The target is the bacterial antirestriction protein ArdA, or possibly one domain of it: IDEYTPIEEINRLCGLAEELEGTPVGEVASEIQHAFFNSFEEMVEHVDDIIYYPDCNDMSDVAYYLIVEAGDLGEVPEHLKTYIDFDACGRDLEIGGNYLVTSRGVFELM

The starting design is a 76-residue helical minibinder: MSAAERRRARVESLRARILASIEAYRQSRDPGDRDRYRRRAYRLFHKAFRQLAGYLTDEDRRDFQRLQRDFERLVQ

Modelled complex:
């Protein structure tokens, strides 16, 4: 339909892809693309829907961060934190959401 | 579009998405929907302050901090 779309789109996508260079998403881009997207172009177009958890090595870490630090359940008294089963919470997050655990941390597609 | 223009556009898009999530939270009557929009807003604030912090001007940062405080009062 649009004779000039491929060149303009390639330039736009190249500009967006350059923004990924040196970022955590860029470092594991193939894993992210295969986990969440049908193409590299689709991934680049939706990069701002990807949340990165650098300090998390597994889903239990993500659950801890979201509950304790990010306040997903409101403020949790410190003495009650030891009663929360973060492994179970992490499993529930993984079932109910779009997460990818990598050597660079955990990524979420929101 | 220049790199600077792309960064500005990303910050403006983030602001719009935060505002939309907050408004969706305000308008939702269903507890599940409210919980979903609350979590979405928190993730967008995480993106602003932890992932895109270097793209924020002093004015942007103050505005996002104000939005976050206002939102925290709204959900409490």
């Amino acid at each position: 339909i649009d004779e000039y779309t491929p060149i303009e789109e390639i330039n736009r996508l190249c500009g967006l892809a350059e923004e990924l260079e040196g970022t955590p998403v860029g470092e594991v881009a193939s894993e992210i693309q295969h986990a969440f997207f049908n193409s590299f172009e689709e991934m680049v177009e939706h990069v701002d829907d990807i949340i990165y958890y650098p300090d998390c090595n597994d889903m239990s870490d993500v659950a801890y961060y979201l509950i304790v630090e990010a306040g997903d359940l409101g403020e949790v008294p410190e003495h009650l934190k030891t009663y929360i089963d973060f492994d179970a919470c992490g499993r529930d997050l993984e079932i109910g959401g779009n997460y990818l655990v990598t050597s660079r941390g955990v990524f979420e597609l929101m | 579009m220049s790199a600077a223009e792309r960064r500005r556009a990303r910050v403006e898009s983030l602001r719009a998405r935060i505002l939309a999530s907050i408004e969706a939270y305000r308008q939702s009557r269903d507890p599940g929907d409210r919980d979903r929009y609350r979590r979405r807003a928190y993730r967008l604030f995480h993106k602003a302050f932890r992932q895109l912090a270097g793209y924020l001007t002093d004015e942007d940062r103050r505005d996002f901090q104000r939005l976050q405080r206002d939102f925290e009062r709204l959900v409490q």

The site on ArdA mixes acidic residues, including E19, D48, D49, D55, D72 and E108, with nonpolar and aromatic ones such as I51, Y52, Y65, L66 and M110. Target residues I50 to Y53 form a strand. All structures and outcomes here are computed predictions, and experiments might tell a different story.

In the first trial, R17M replaces an arginine in binder helix 1 that forms a salt bridge with target D49 and a hydrogen bond to the backbone of target D48. What does this do to binding?

Result: It impairs predicted binding. The binder can no longer be placed reliably on the target, plausibly because methionine offers neither arginine's charge nor its hydrogen-bond donors.

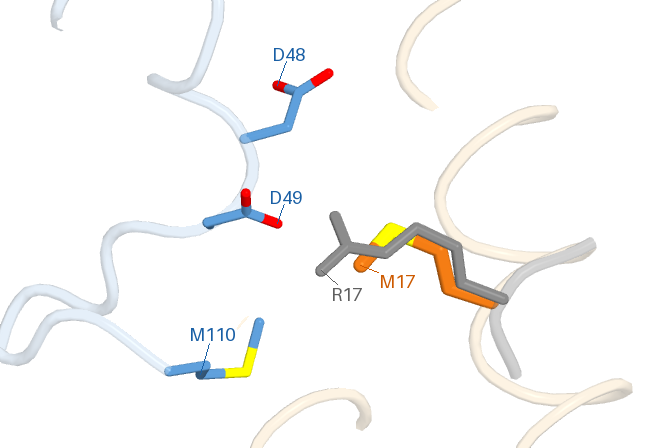
R17M is shown with the old side chain in gray, the new one in orange, and target D48, D49 and M110 in blue. These views use one predicted model apiece and draw its polar contacts as dashes; the text counts only contacts that most of the models share.

E72R reverses a charge in binder helix 3, where the glutamate makes no lasting target contact. Would dropping this mutation mean missing a better binder?

Result: Yes, it is predicted to bind better and is kept. The arginine hydrogen-bonds to the backbone of target A70, and its charge probably suits the acidic surface. Elsewhere, binder R39 loses contact with target D72, as does binder Y55 with target E19.

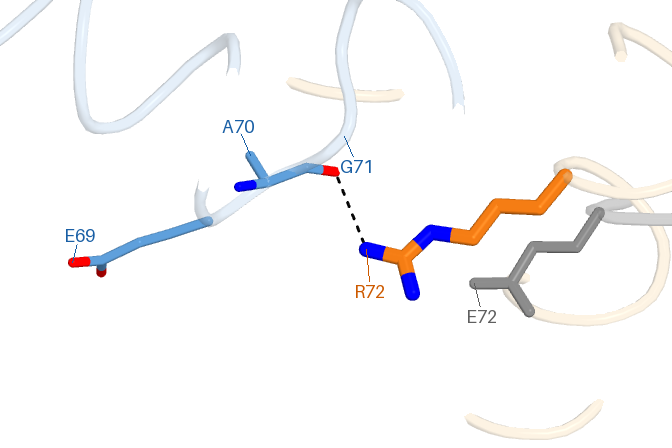
E72R is shown with target E69, A70 and G71.

Binder E59, also in helix 3, has no consistent partner on the target. If E59A were the only difference from the best design so far, would binding remain the same?

Result: Yes, predicted binding is about the same, and E59 stays. Alanine does not engage the target either, which suggests that removing a negative charge is not automatically useful.

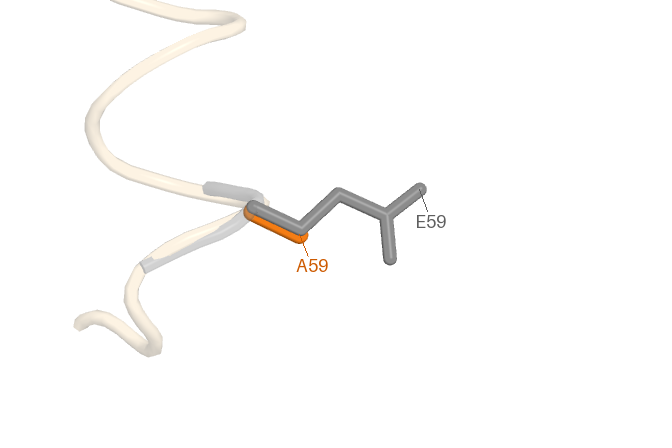
E59A is shown with no target residue close enough to draw.

Binder R10, in helix 1, forms salt bridges with target E19 and D48. How does R10E affect binding?

Result: It weakens predicted binding and is discarded. The glutamate sits near the like-charged target D48, so attraction probably gives way to repulsion.

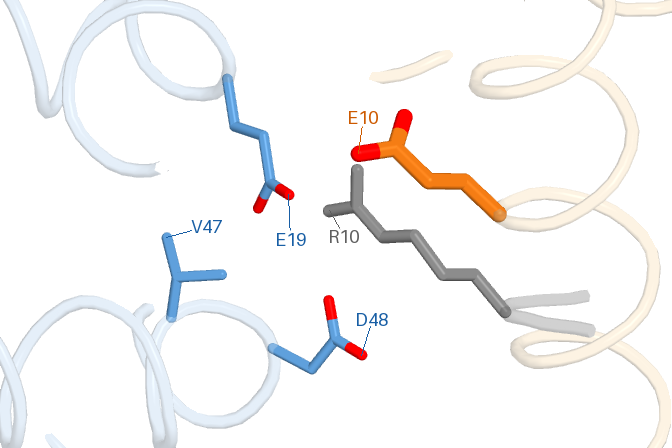
R10E is shown with target E19, V47 and D48.

In binder helix 2, K47 hydrogen-bonds to the target backbone at V47 and I50 and rests against target D48 and I51. Would passing over K47H mean missing an improvement?

Result: Yes, modelled binding improves, and K47H is carried forward. Histidine still lies against target D48 and I51 but trades the backbone bonds for a hydrogen bond to D48. Binder R39 and Y55 also regain their earlier contacts. The compact, polar ring may fit here better than a long lysine.

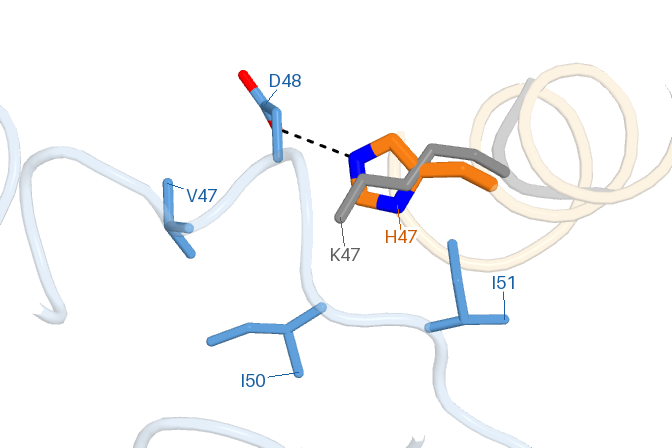
K47H is shown with target V47, D48, I50 and I51.

Binder R39, in helix 2, leans on target D72. With R39K as the only change, would binding stay the same?

Result: Yes, the prediction hardly moves, and R39 stays. Lysine keeps the charge and the contact with target D72, which may be enough. Binder R43 loses touch with target M110, and binder Y55 with target E19, at no evident cost.

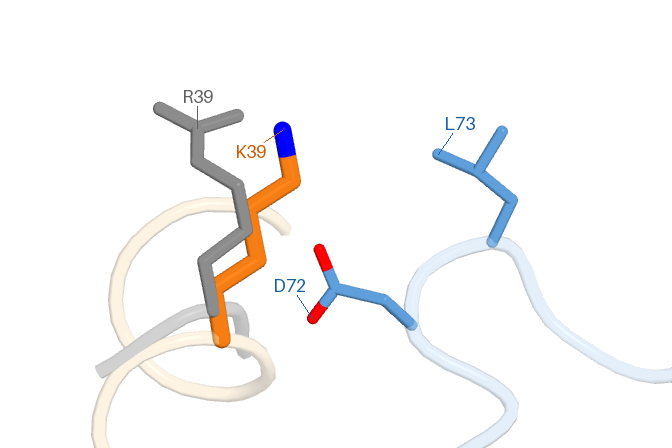
R39K is shown with target D72 and L73.

Next door in the binder, R38 forms a salt bridge with target D72 and hydrogen-bonds to its backbone. What does R38W do to binding?

Result: It severely impairs predicted binding and is rejected. No dependable arrangement of the complex emerges. A bulky, uncharged tryptophan probably cannot reproduce arginine's hold on this acidic loop.

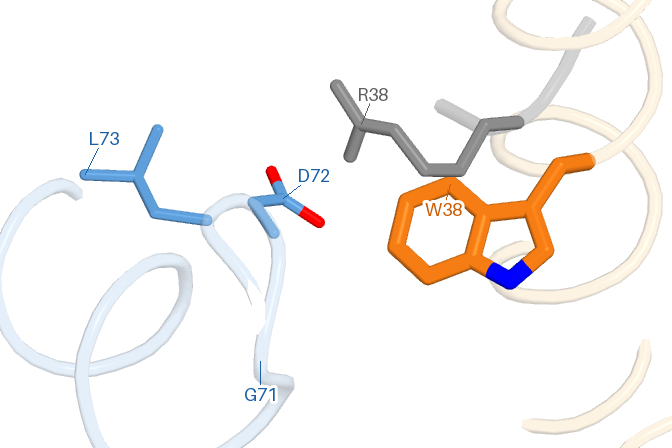
R38W is shown with target G71, D72 and L73.

Binder R43, in helix 2, lies against target I51, E108 and M110, forms salt bridges with D72 and E108, and hydrogen-bonds to Y99. Would leaving out R43F mean missing a better binder?

Result: No, predicted binding falls sharply, so R43 stays. The mutant's position on the target is uncertain. Phenylalanine could offer nonpolar contact, but this spot seems to need charge and hydrogen bonding too.

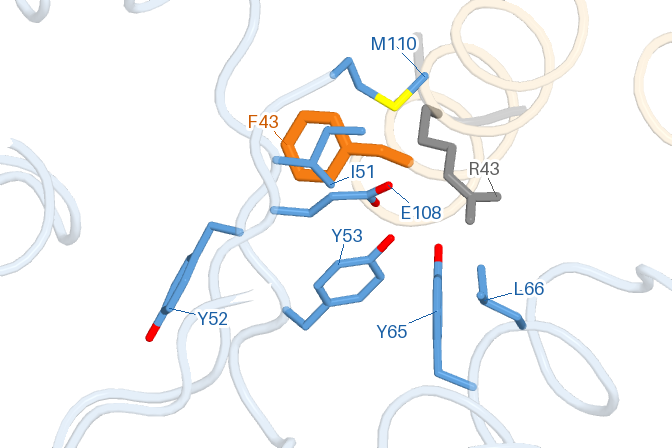
R43F is shown with target residues including I51, L66, E108 and M110.

Binder Q51, in helix 2, hydrogen-bonds to the target backbone at I50 and Y52 and touches target I51 and Y52. If Q51N were the only change, would binding hold steady?

Result: No, predicted binding rises greatly, and Q51N is kept. Asparagine retains the backbone bond and packing at target Y52, while binder R6 gains packing against target E19. The shorter amide may let the helix settle more comfortably, though the contacts alone do not explain so large a gain.

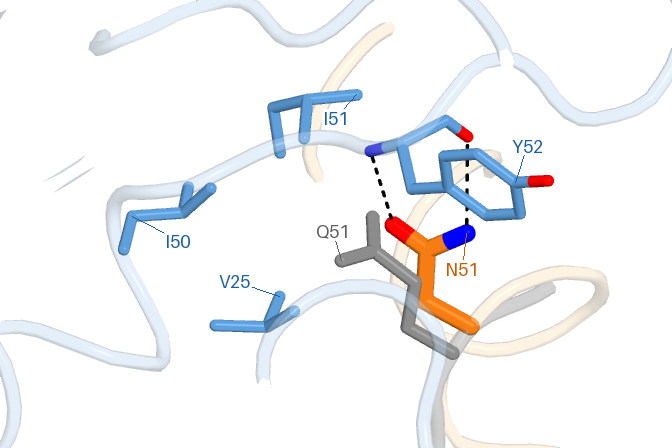
Q51N is shown with target V25, I50, I51 and Y52.

R39K returns, now in a binder carrying N51, where R39 still rests on target D72. What does it do to binding in this setting?

Result: It leaves predicted binding essentially unchanged and is not adopted. Lysine again preserves the contact, and binder R43 gains a hydrogen bond to target Y53. Either positive side chain appears to serve.

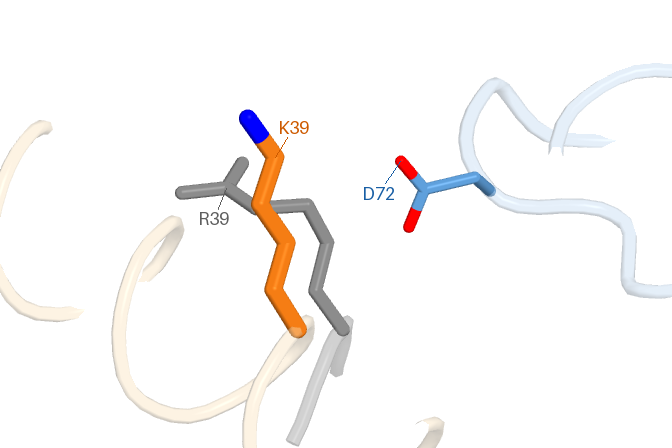
R39K is shown with target D72.

Binder Y25, in helix 1, makes no persistent target contact. Would skipping Y25F, which removes its hydroxyl, mean missing an improvement?

Result: No, it is expected to bind about equally well, and Y25 stays. Phenylalanine also finds no partner, presumably because the position lies outside the interface.

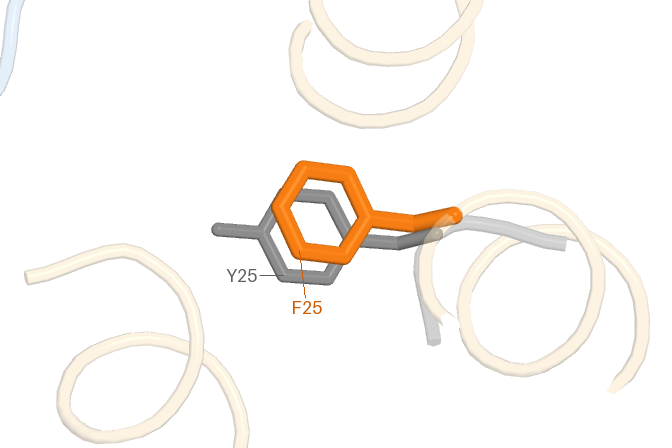
Y25F is shown with no target residue close enough to draw.

Near the start of binder helix 1, A3 only grazes target E19. With A3P as the sole difference, would binding remain the same?

Result: Yes, computed binding is much the same, and A3 stays. Proline makes no regular target contact. It often disrupts helices but is probably tolerated this near the beginning of one.

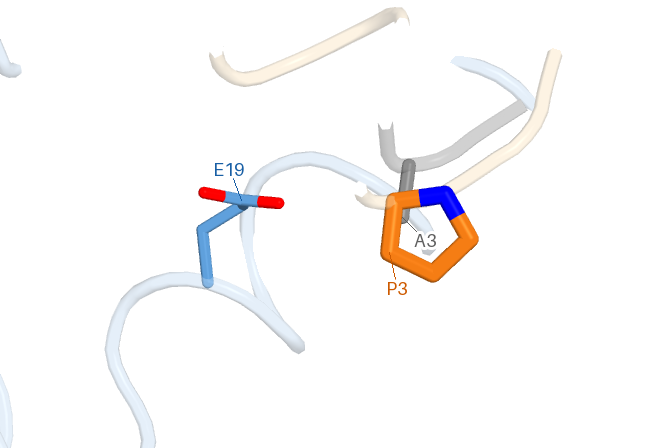
A3P is shown with target E19.

Binder R40, in helix 2, makes only faint contact with target M110. How does R40I affect binding?

Result: It leaves predicted binding about level and is not kept. Isoleucine settles against target M110, while binder R6 loses its packing on target E19. The two effects may cancel, or both may be small.

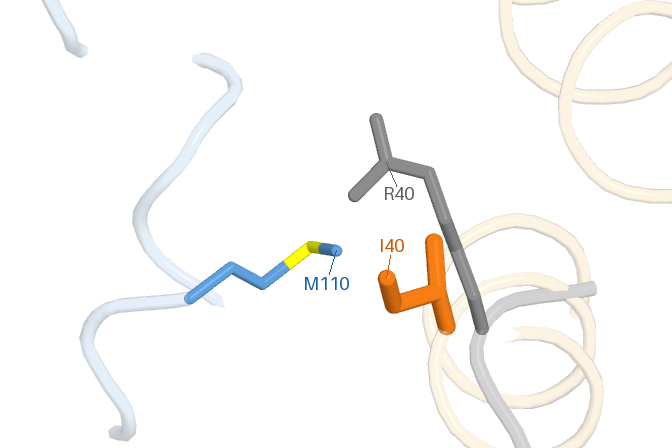
R40I is shown with target M110.

R10N puts a neutral amide in place of the binder helix 1 arginine that pairs with target E19 and D48. Would dropping it mean missing a better binder?

Result: No, predicted binding declines steeply, so R10 stays. The mutant has no reliable bound arrangement. Together with R10E, this points to the lost salt bridges as the shared problem, although the contacts do not explain why a neutral residue brings the larger setback.

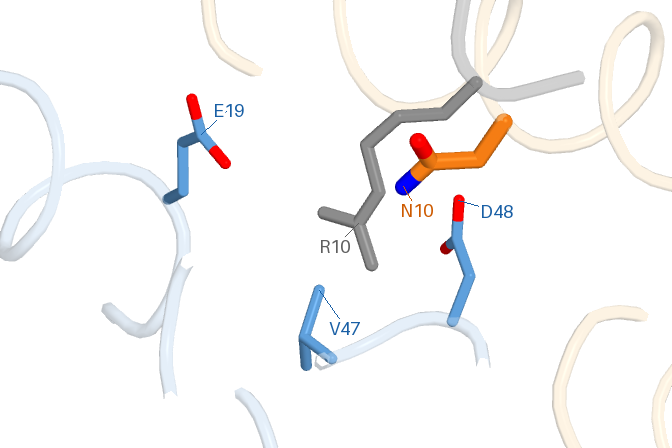
R10N is shown with target E19, V47 and D48.

Binder D35, in helix 2, has no stable target contact. If D35L were the only difference from the best design so far, would binding stay the same?

Result: Yes, modelled binding is similar, and D35 stays. Leucine just brushes target D72, whose salt bridge with binder R38 passes to binder R39. One arginine may be compensating for the other.

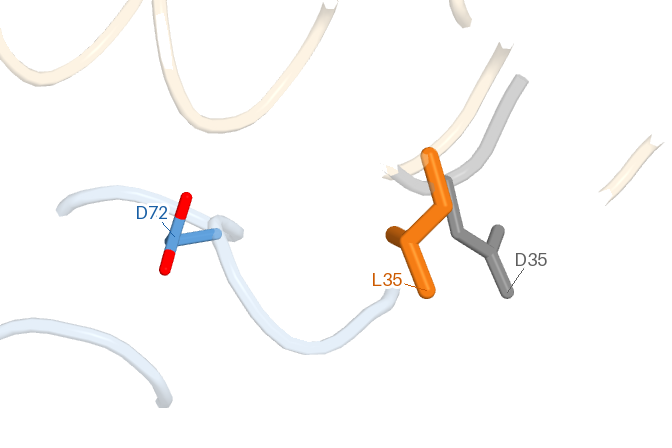
D35L is shown with target D72.

Binder H47, in helix 2, hydrogen-bonds to target D48 and sits against both it and target I51. What does H47L do to binding?

Result: It impairs predicted binding and is set aside. Leucine keeps the packing but cannot make the hydrogen bond, suggesting that histidine's polarity matters as well as its shape.

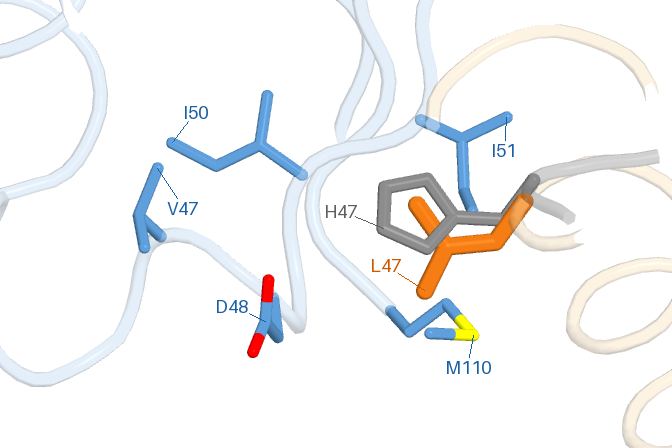
H47L is shown with target V47, D48, I50, I51 and M110.

The best design overall carries K47H/Q51N/E72R and is predicted to bind far better than the start: MSAAERRRARVESLRARILASIEAYRQSRDPGDRDRYRRRAYRLFHHAFRNLAGYLTDEDRRDFQRLQRDFRRLVQ

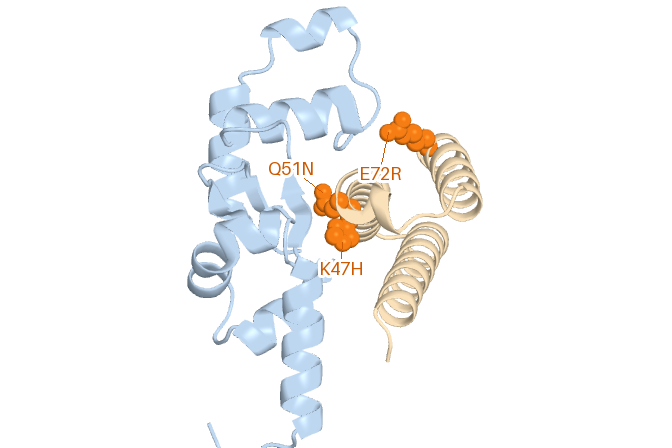
The final complex is shown with the target in pale blue, the binder in pale orange and the K47H/Q51N/E72R side chains as orange spheres.

Against this target, the predictions favor arginines that meet specific acidic residues: binder R10 with target E19 and D48, R17 with target D49, R38 with target D72, and R43 with target D72 and E108. Near the target strand, they favor compact hydrogen-bonding side chains, with histidine at binder position 47 facing target D48 and especially asparagine at 51 facing the backbone of target Y52. Arginine is also preferred to glutamate at binder position 72, although its bond to target A70 is not among the final contacts. Binder R6, Y42, L44, H46 and R50 contribute contacts too, but no trial tests them.

Binder position 39 accepts arginine or lysine, and the mutations tried at 3, 25, 35, 40 and 59 make little predicted difference. The predictions argue against an acidic or neutral replacement for binder R10, against trading R17, R38 or R43 for hydrophobic side chains, and against giving up the hydrogen bond at binder position 47 for packing alone.